# Design review: a nanobody against a Desulfitobacterium regulator

A phenylalanine in a loop, just past the end of a helix, was the landmark of this site on the target, a putative transcriptional regulator from Desulfitobacterium.

Target sequence: MGVKNRLKEIRHQMFFDKKKDIAEFLGLAPANYSRYEHQHVQPSLEMALKMARKLNMKVEDIVYLEESPDE

Starting nanobody: QVQLVESGGGLVQAGGSLRLSCAASGFTSSFARIHWYRQAPGKEREWVAAIVITIGRTHYADSVKGRFTISRDNAKNTVYLQMNSLKPEDTAVYYCNVQTGLIFRGGKQYWGQGTQVTVSS

This is the structural model for those sequences.
């Protein structure tokens, strides 16, 4: 159980063809964005809120708490 | 409830232009995506273009790139398809489609009734 994000799905559904395109849109270095998308690290609360503002989304649509599949 | 009303179709000569409108209401616009599809007689429905309503990002089928432009007027809850340099091959019924919300959060899909575009040679 832990925090996960939906950035890969969001990138595709918002038509960002390449990771660098959404990274530029979010004001992030492409390498840092890629670490988020691959779940190597999670955005801080502040970063998640900034992403939500730029994407015009709710923060809970971007990050979530992963639960067990049996729950 | 959700209503999609297409307009702006008609008969036009090859090389001409038309602007289609899709007036969309009855859903929240947050993270809505609007698509245009078309279906010619005897053919399968094909995707044409899309726009993400909240941030304005667009995407096009290769067959229409450079000729068609999708745009939005969020104040009027309307999406437009500007079709330039029309060819007889563009003749079809054009359908507006809206996908509300993210797919993984149970987003729903709705279709309009379609508007006829006929391009004469």

That residue, target Phe15, lay against the nanobody's CDR2 loop, while CDR1 and CDR3 met the neighboring helix around target Gln13. All structures and binding outcomes here were computed, not measured. Numbering is sequential along each chain, with no antibody scheme. Every substitution was made in the binder, and each variant was compared with the baseline, the best design up to that point.

## Ile103 to His

The model suggested that Ile103 to His, in CDR3, left recognition of the target about the same. Histidine kept both the packing and the backbone hydrogen bond to target Gln13, and a bond made by the main chain can plausibly survive a new side chain. The baseline kept isoleucine.

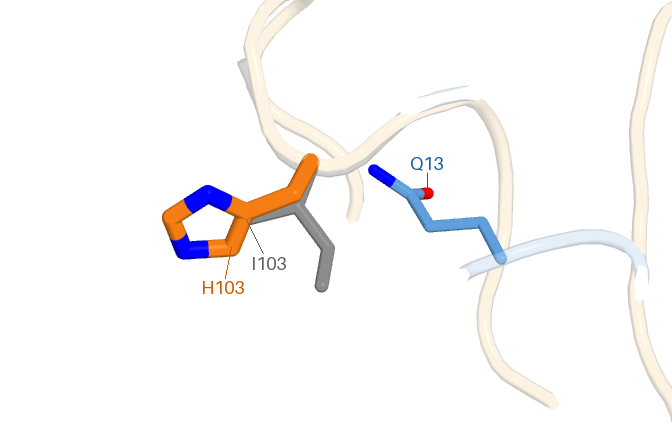
Ile103 to His beside target Gln13, with the old side chain in gray, the new one in orange and the target in blue. Here and below, any dashes link polar atoms that lie close in one sampled model; the discussion ignores those that don't recur across predictions.

## Phe31 to Ile

Predicted binding after Phe31 to Ile, in CDR1, moved neither up nor down. The ring had rested on target Gln13, Met14 and Met57, whereas isoleucine found no lasting partner. Binder Phe104 picked up target Ile10 and Gln13, which may have compensated. Phe31 stayed.

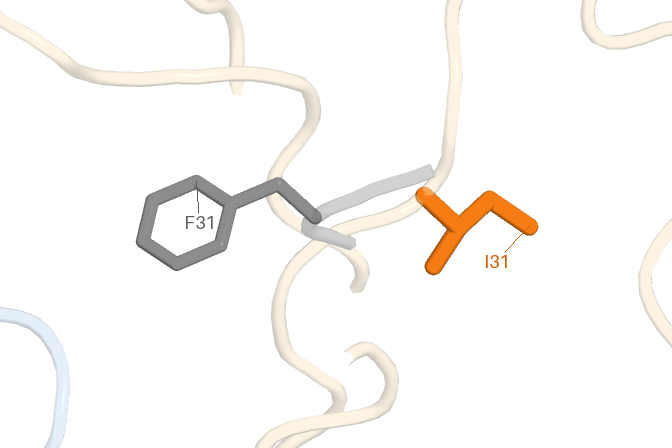
Phe31 to Ile, with the old binder laid onto the new pose and no target residue close enough to draw.

## Thr54 to Val and Arg57 to Leu

The CDR2 variant with Thr54 to Val and Arg57 to Leu was predicted to bind more weakly than the baseline. Thr54 had touched target Asn56, while Arg57 had hydrogen-bonded to the backbone of target Met14 and Phe15 and leaned on Phe16. The variant could not be placed reliably and was dropped. Neither new side chain can form hydrogen bonds, a possible cause, but their effects were not separated.

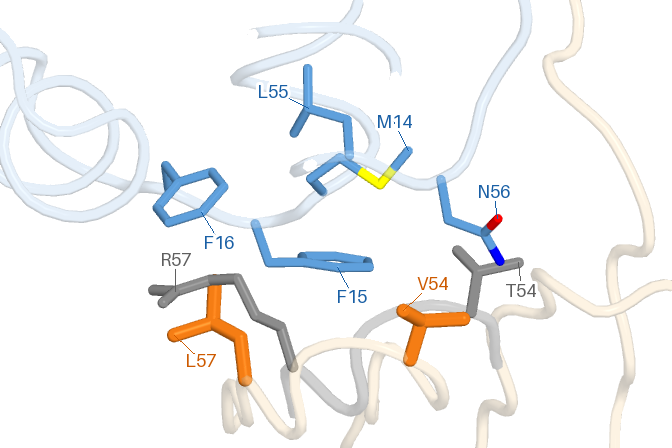
Thr54 to Val and Arg57 to Leu, with target Met14, Phe15, Phe16, Leu55 and Asn56.

## Arg33 to Val

The computed verdict on Arg33 to Val, in CDR1, was probably no real difference in affinity. Arginine had packed against target Gln13; the shorter valine only grazed Gln13 and Phe15, while binder Leu102 reached target Ile10. The positive charge appeared dispensable, but the baseline was unchanged.

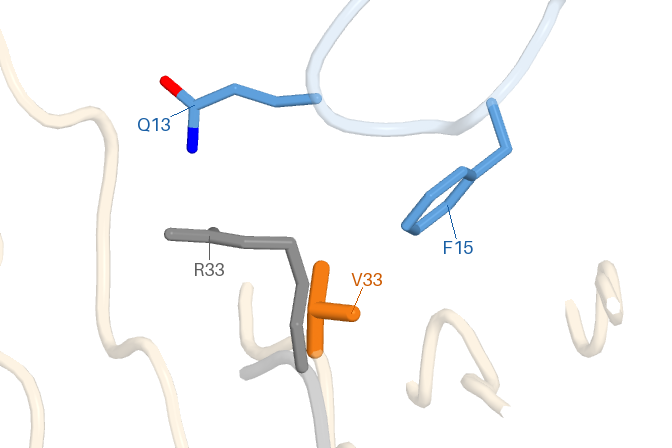
Arg33 to Val near target Gln13 and Phe15.

## Leu102 to Phe

For Leu102 to Phe, in CDR3, binding was expected to rise. Leucine had only skimmed the surface, whereas phenylalanine settled against target Arg6, Glu9, Ile10 and Asp61. Its broad ring probably covered Ile10 and the carbon portions of the charged side chains more fully. This variant became the baseline.

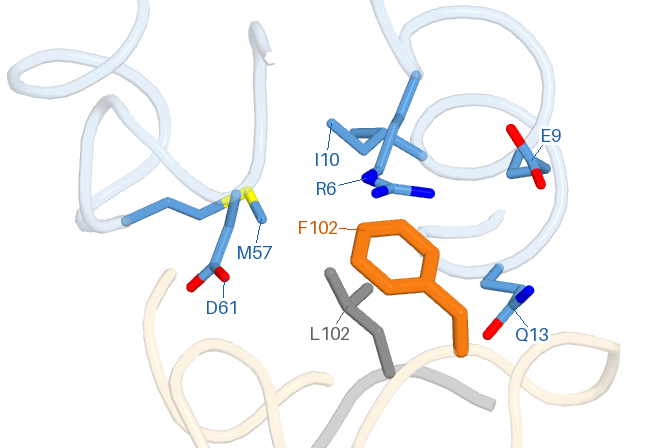
Leu102 to Phe among target Arg6, Glu9, Ile10, Gln13, Met57 and Asp61.

## Thr54 to Tyr

The model suggested that Thr54 to Tyr severely hindered recognition. Threonine had sat against target Asn56, hydrogen-bonding to it through the binder's backbone. With tyrosine, no dependable arrangement of the complex emerged, perhaps because the ring was too bulky for so close an approach. The substitution was rejected.

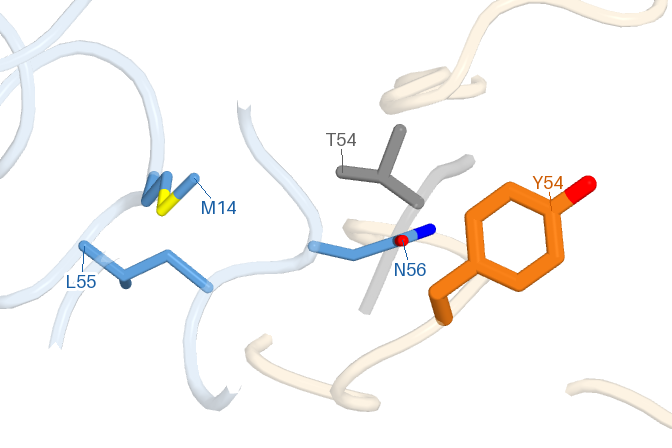
Thr54 to Tyr beside target Met14, Leu55 and Asn56.

## Ile55 to Met

Predicted binding after Ile55 to Met, in CDR2, moved sharply downward. Isoleucine had occupied a hydrophobic patch formed by target Met14, Phe16, Phe25 and Leu55, and the variant's position on the target was uncertain. Since methionine is also nonpolar, the patch may require isoleucine's compact, branched shape. Ile55 was retained.

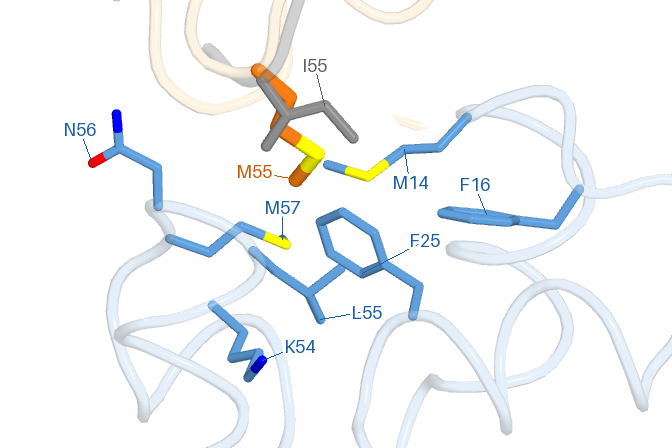
Ile55 to Met laid onto the earlier design's pose, with target residues including Met14, Phe16, Phe25 and Leu55.

## Ala50 to Met

With Ala50 to Met, in CDR2, the nanobody was predicted to bind more weakly than the baseline. Either residue touched target Phe15, but binder Val52 lost its hold on that ring, suggesting crowding. Elsewhere, binder Phe102 traded target Arg6 for Met57, and binder Arg105 gained a salt bridge to target Asp61. Alanine stayed.

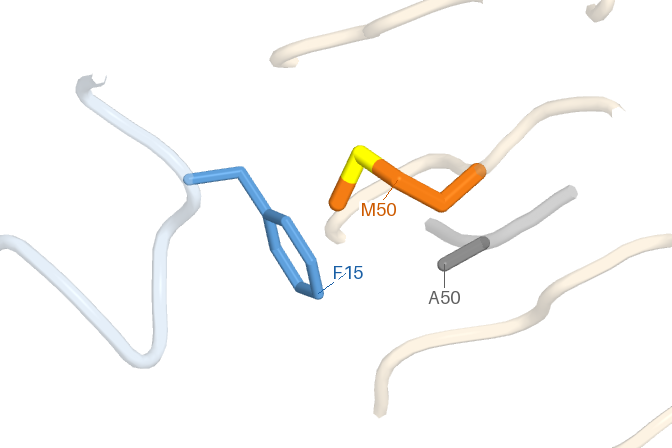
Ala50 to Met beside target Phe15.

## Ser30 to Lys, Arg57 to Ile and His59 to Trp

The computed verdict on Ser30 to Lys, Arg57 to Ile and His59 to Trp was probably a large loss in affinity. Ser30, in CDR1, had scarcely reached the target. In CDR2, Arg57 and His59 had both lain against target Phe15, with arginine also bonding to the target backbone. No trustworthy pose emerged, and the set was discarded. Losing arginine's hydrogen bonds would fit the earlier Leu57 variant too, although neither isolated that change.

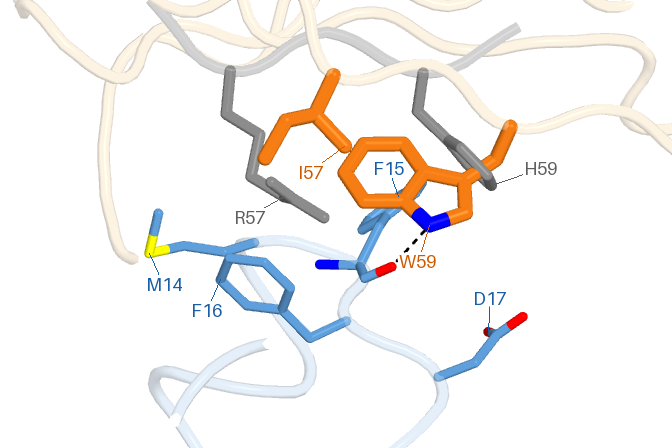
Arg57 to Ile and His59 to Trp, with target Met14, Phe15, Phe16 and Asp17.

## Arg33 to Ile, Thr54 to Ser and Phe104 to Trp

For Arg33 to Ile, Thr54 to Ser and Phe104 to Trp together, binding was expected to rise. Ile33 replaced a hydrogen bond to target Gln13 with packing against Gln13 and Phe15, and Ser54 preserved the contacts with target Asn56. In CDR3, Phe104 had no stable contact in this baseline, whereas the larger tryptophan covered target Arg6, Glu9 and Ile10.

Binder Phe102 left target Arg6 and Glu9 and took over target Met57 from binder Phe31. New hydrogen bonds joined the backbone of binder Gly101 to target Gln13, and binder Arg105 to the backbone of target Glu60. CDR3 seemed better seated, though no single substitution could be credited. All three entered the baseline.

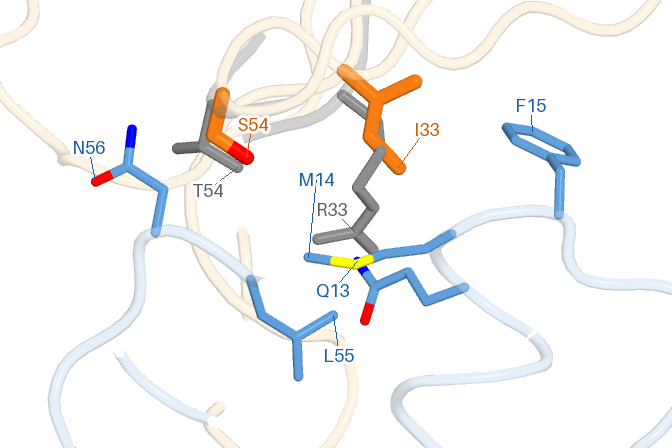
Arg33 to Ile and Thr54 to Ser, with target Gln13, Met14, Phe15, Leu55 and Asn56.

## Ser54 to His, Gly101 to Tyr and Ile103 to Phe

The model suggested that Ser54 to His, Gly101 to Tyr and Ile103 to Phe greatly hindered recognition. His54 touched target Met14 and Asn56, Phe103 touched target Glu9 and Gln13, and Tyr101 made no consistent contact. The backbone hydrogen bonds from these positions to target Asn56 and Gln13 all vanished, and binder Phe31 and Ile33 also lost Gln13. The added rings may jointly have displaced the loops. None was kept.

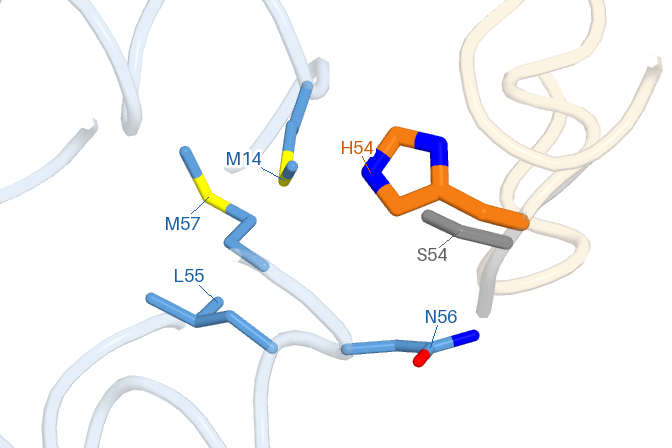
Ser54 to His near target Met14, Leu55, Asn56 and Met57.

## Ser54 to Arg

Predicted binding after Ser54 to Arg moved downward. Arginine maintained the packing and backbone hydrogen bond with target Asn56, so local contacts did not explain the decline. Binder Arg105 lost its bond to the backbone of target Glu60, possibly reflecting a shift to accommodate the longer side chain. Serine remained.

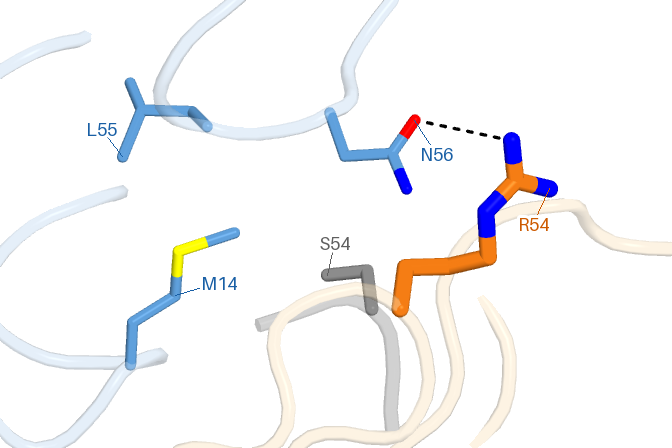
Ser54 to Arg beside target Met14, Leu55 and Asn56.

## Gln99 to Glu

The variant with Gln99 to Glu, in CDR3, was predicted to bind more strongly than the baseline. Glutamine had merely brushed target Gln13, while glutamate hydrogen-bonded to it. A carboxylate is a strong acceptor for an amide's hydrogens, and it probably helped here without adding bulk. Glu99 was carried forward.

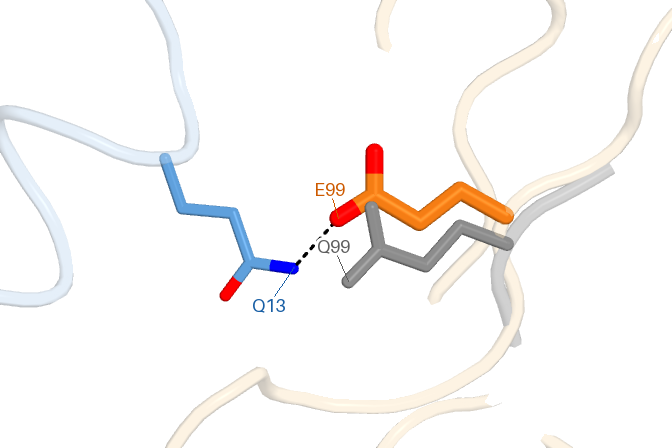
Gln99 to Glu beside target Gln13.

## Phe31 to Trp and Phe102 to Trp

The computed verdict on Phe31 to Trp with Phe102 to Trp was probably a loss in affinity. Trp31 still met target Gln13 and Met14. Trp102 kept target Met57 and Asp61, added Ile10, Gln13 and Met14, and hydrogen-bonded to Asp61. These richer contacts did not account for the result or identify which substitution caused it. Both phenylalanines stayed.

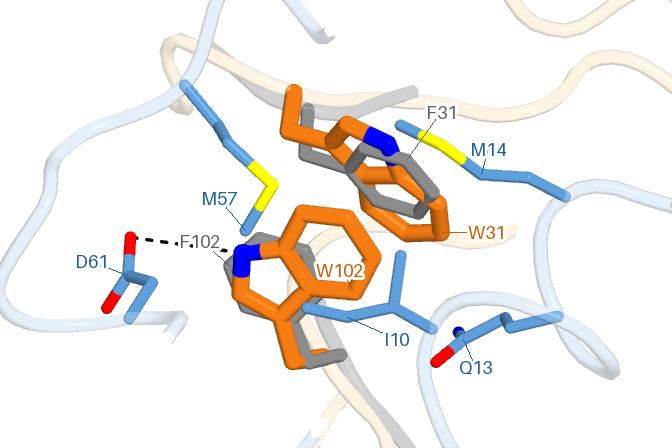
Phe31 to Trp and Phe102 to Trp, with target Ile10, Gln13, Met14, Met57 and Asp61.

## Ile103 to Val

For Ile103 to Val, binding was expected to hold. Valine reproduced the packing and backbone hydrogen bond with target Gln13, as histidine had, again implying that the main chain mattered most here. The baseline did not change.

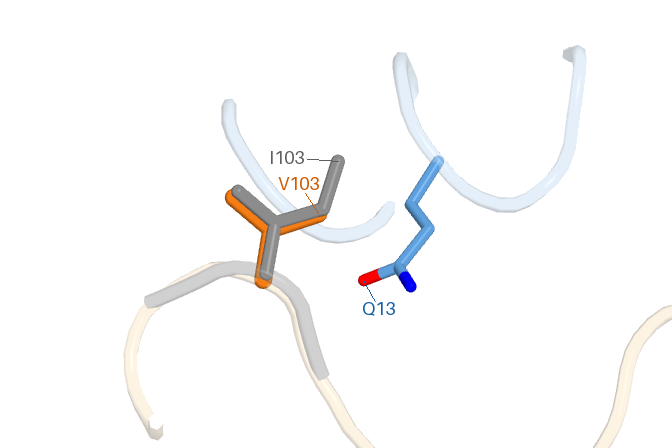
Ile103 to Val beside target Gln13.

## Ile103 to Val and Gly107 to Ser

The model suggested that Ile103 to Val with Gly107 to Ser enhanced recognition. Val103 held target Gln13 as before, and Ser107 lightly touched it where glycine had made no regular contact. Because valine alone had been neutral, the gain pointed to serine or to the pairing. So faint a contact explained little, though replacing a flexible glycine may have steadied CDR3. Both joined the baseline.

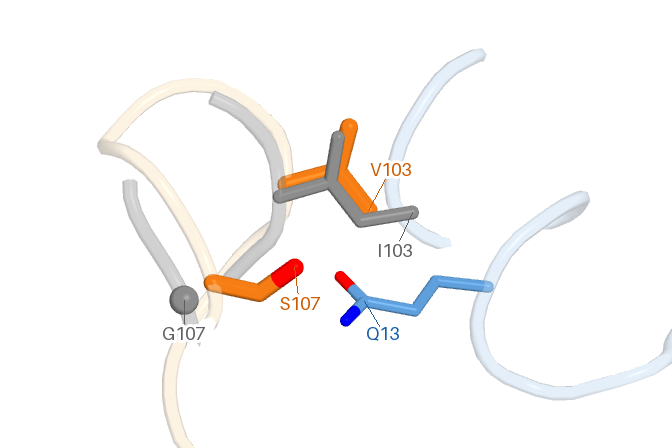
Ile103 to Val and Gly107 to Ser near target Gln13.

## Ala50 to Leu and Val52 to Ser

Predicted binding after Ala50 to Leu and Val52 to Ser moved downward. Leu50 still met target Phe15, but where Val52 had packed against target Met14 and Phe15, serine only grazed Met14. Binder Ile33 slipped from target Phe15 to Met14, and binder Ile55 lost target Phe16, although binder Trp47 and Phe31 gained contacts. Crowding at position 50, lost nonpolar surface at 52, or both could have been responsible. The pair was dropped.

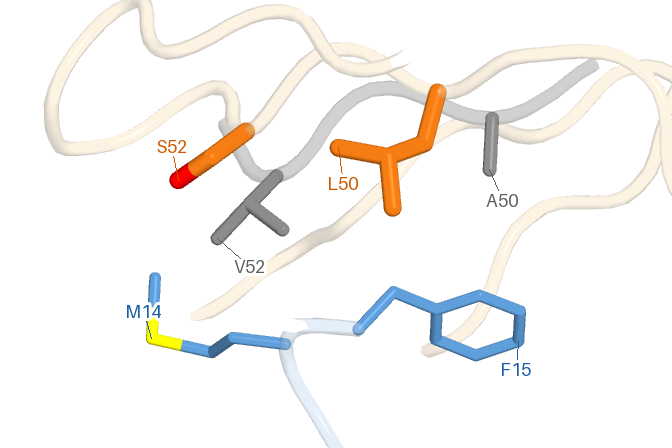
Ala50 to Leu and Val52 to Ser beside target Met14 and Phe15.

## Trp104 to Asn

With Trp104 to Asn, the nanobody was predicted to bind far more weakly than the baseline. Asparagine touched and hydrogen-bonded to target Glu9 but gave up Arg6 and Ile10. Binder Phe102 also lost target Asp61, and binder Arg105 lost its bond to target Glu60. New polar contacts, including one from binder Ser54 to the backbone of target Leu55, apparently could not replace the broad indole surface. Tryptophan was retained.

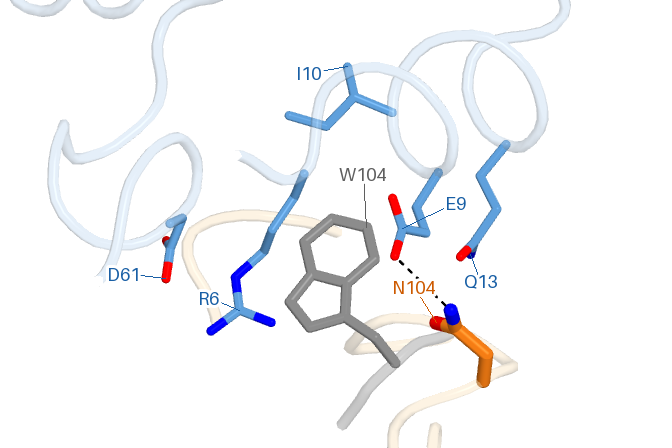
Trp104 to Asn among target Arg6, Glu9, Ile10, Gln13 and Asp61.

## Gln109 to His

The computed verdict on Gln109 to His was probably no real difference. Neither residue engaged the target from this position near the end of CDR3, and the baseline kept glutamine.

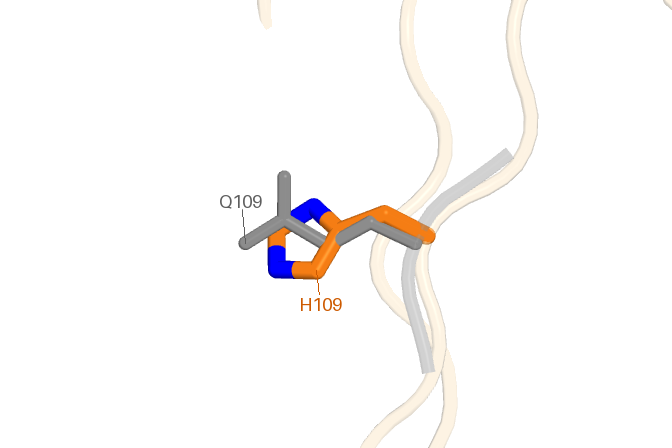
Gln109 to His, with no target residue close enough to draw.

## The resulting design and what the target favored

The best design combined Arg33 to Ile, Thr54 to Ser, Gln99 to Glu, Leu102 to Phe, Ile103 to Val, Phe104 to Trp and Gly107 to Ser. It was predicted to bind far better than the starting nanobody, with a confidently modelled interface.

Final nanobody: QVQLVESGGGLVQAGGSLRLSCAASGFTSSFAIIHWYRQAPGKEREWVAAIVISIGRTHYADSVKGRFTISRDNAKNTVYLQMNSLKPEDTAVYYCNVETGFVWRGSKQYWGQGTQVTVSS

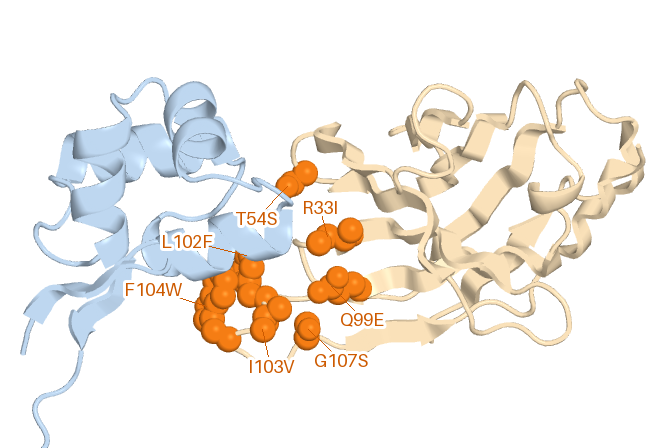
The whole final complex, with the target in pale blue, the binder in pale orange and side chains that differ from the start as orange spheres.

The predictions favored a binder that surrounded target Gln13 with hydrogen bonds, from a glutamate at position 99 and the backbone at 101 and 103. Beside these, they favored aromatic cover, with binder Phe102 on target Met57 and Asp61, and binder Trp104 across target Arg6, Glu9 and Ile10. Binder Arg105 supplied a salt bridge to target Asp61, and serine at 107 was preferred alongside valine at 103.

Around target Phe15, the preferred binder had compact nonpolar residues at 33, 50 and 52, with His59 against the ring and Arg57 bonding to the target backbone. The predictions also favored the binder's branched Ile55 in the hydrophobic patch and a small hydroxyl-bearing residue at 54 beside target Asn56. They weighed against bulk at binder positions 50 and 54, methionine at 55, a small polar residue at 104, paired tryptophans at 31 and 102, and combinations that removed Arg57 or broke the backbone hydrogen bonds.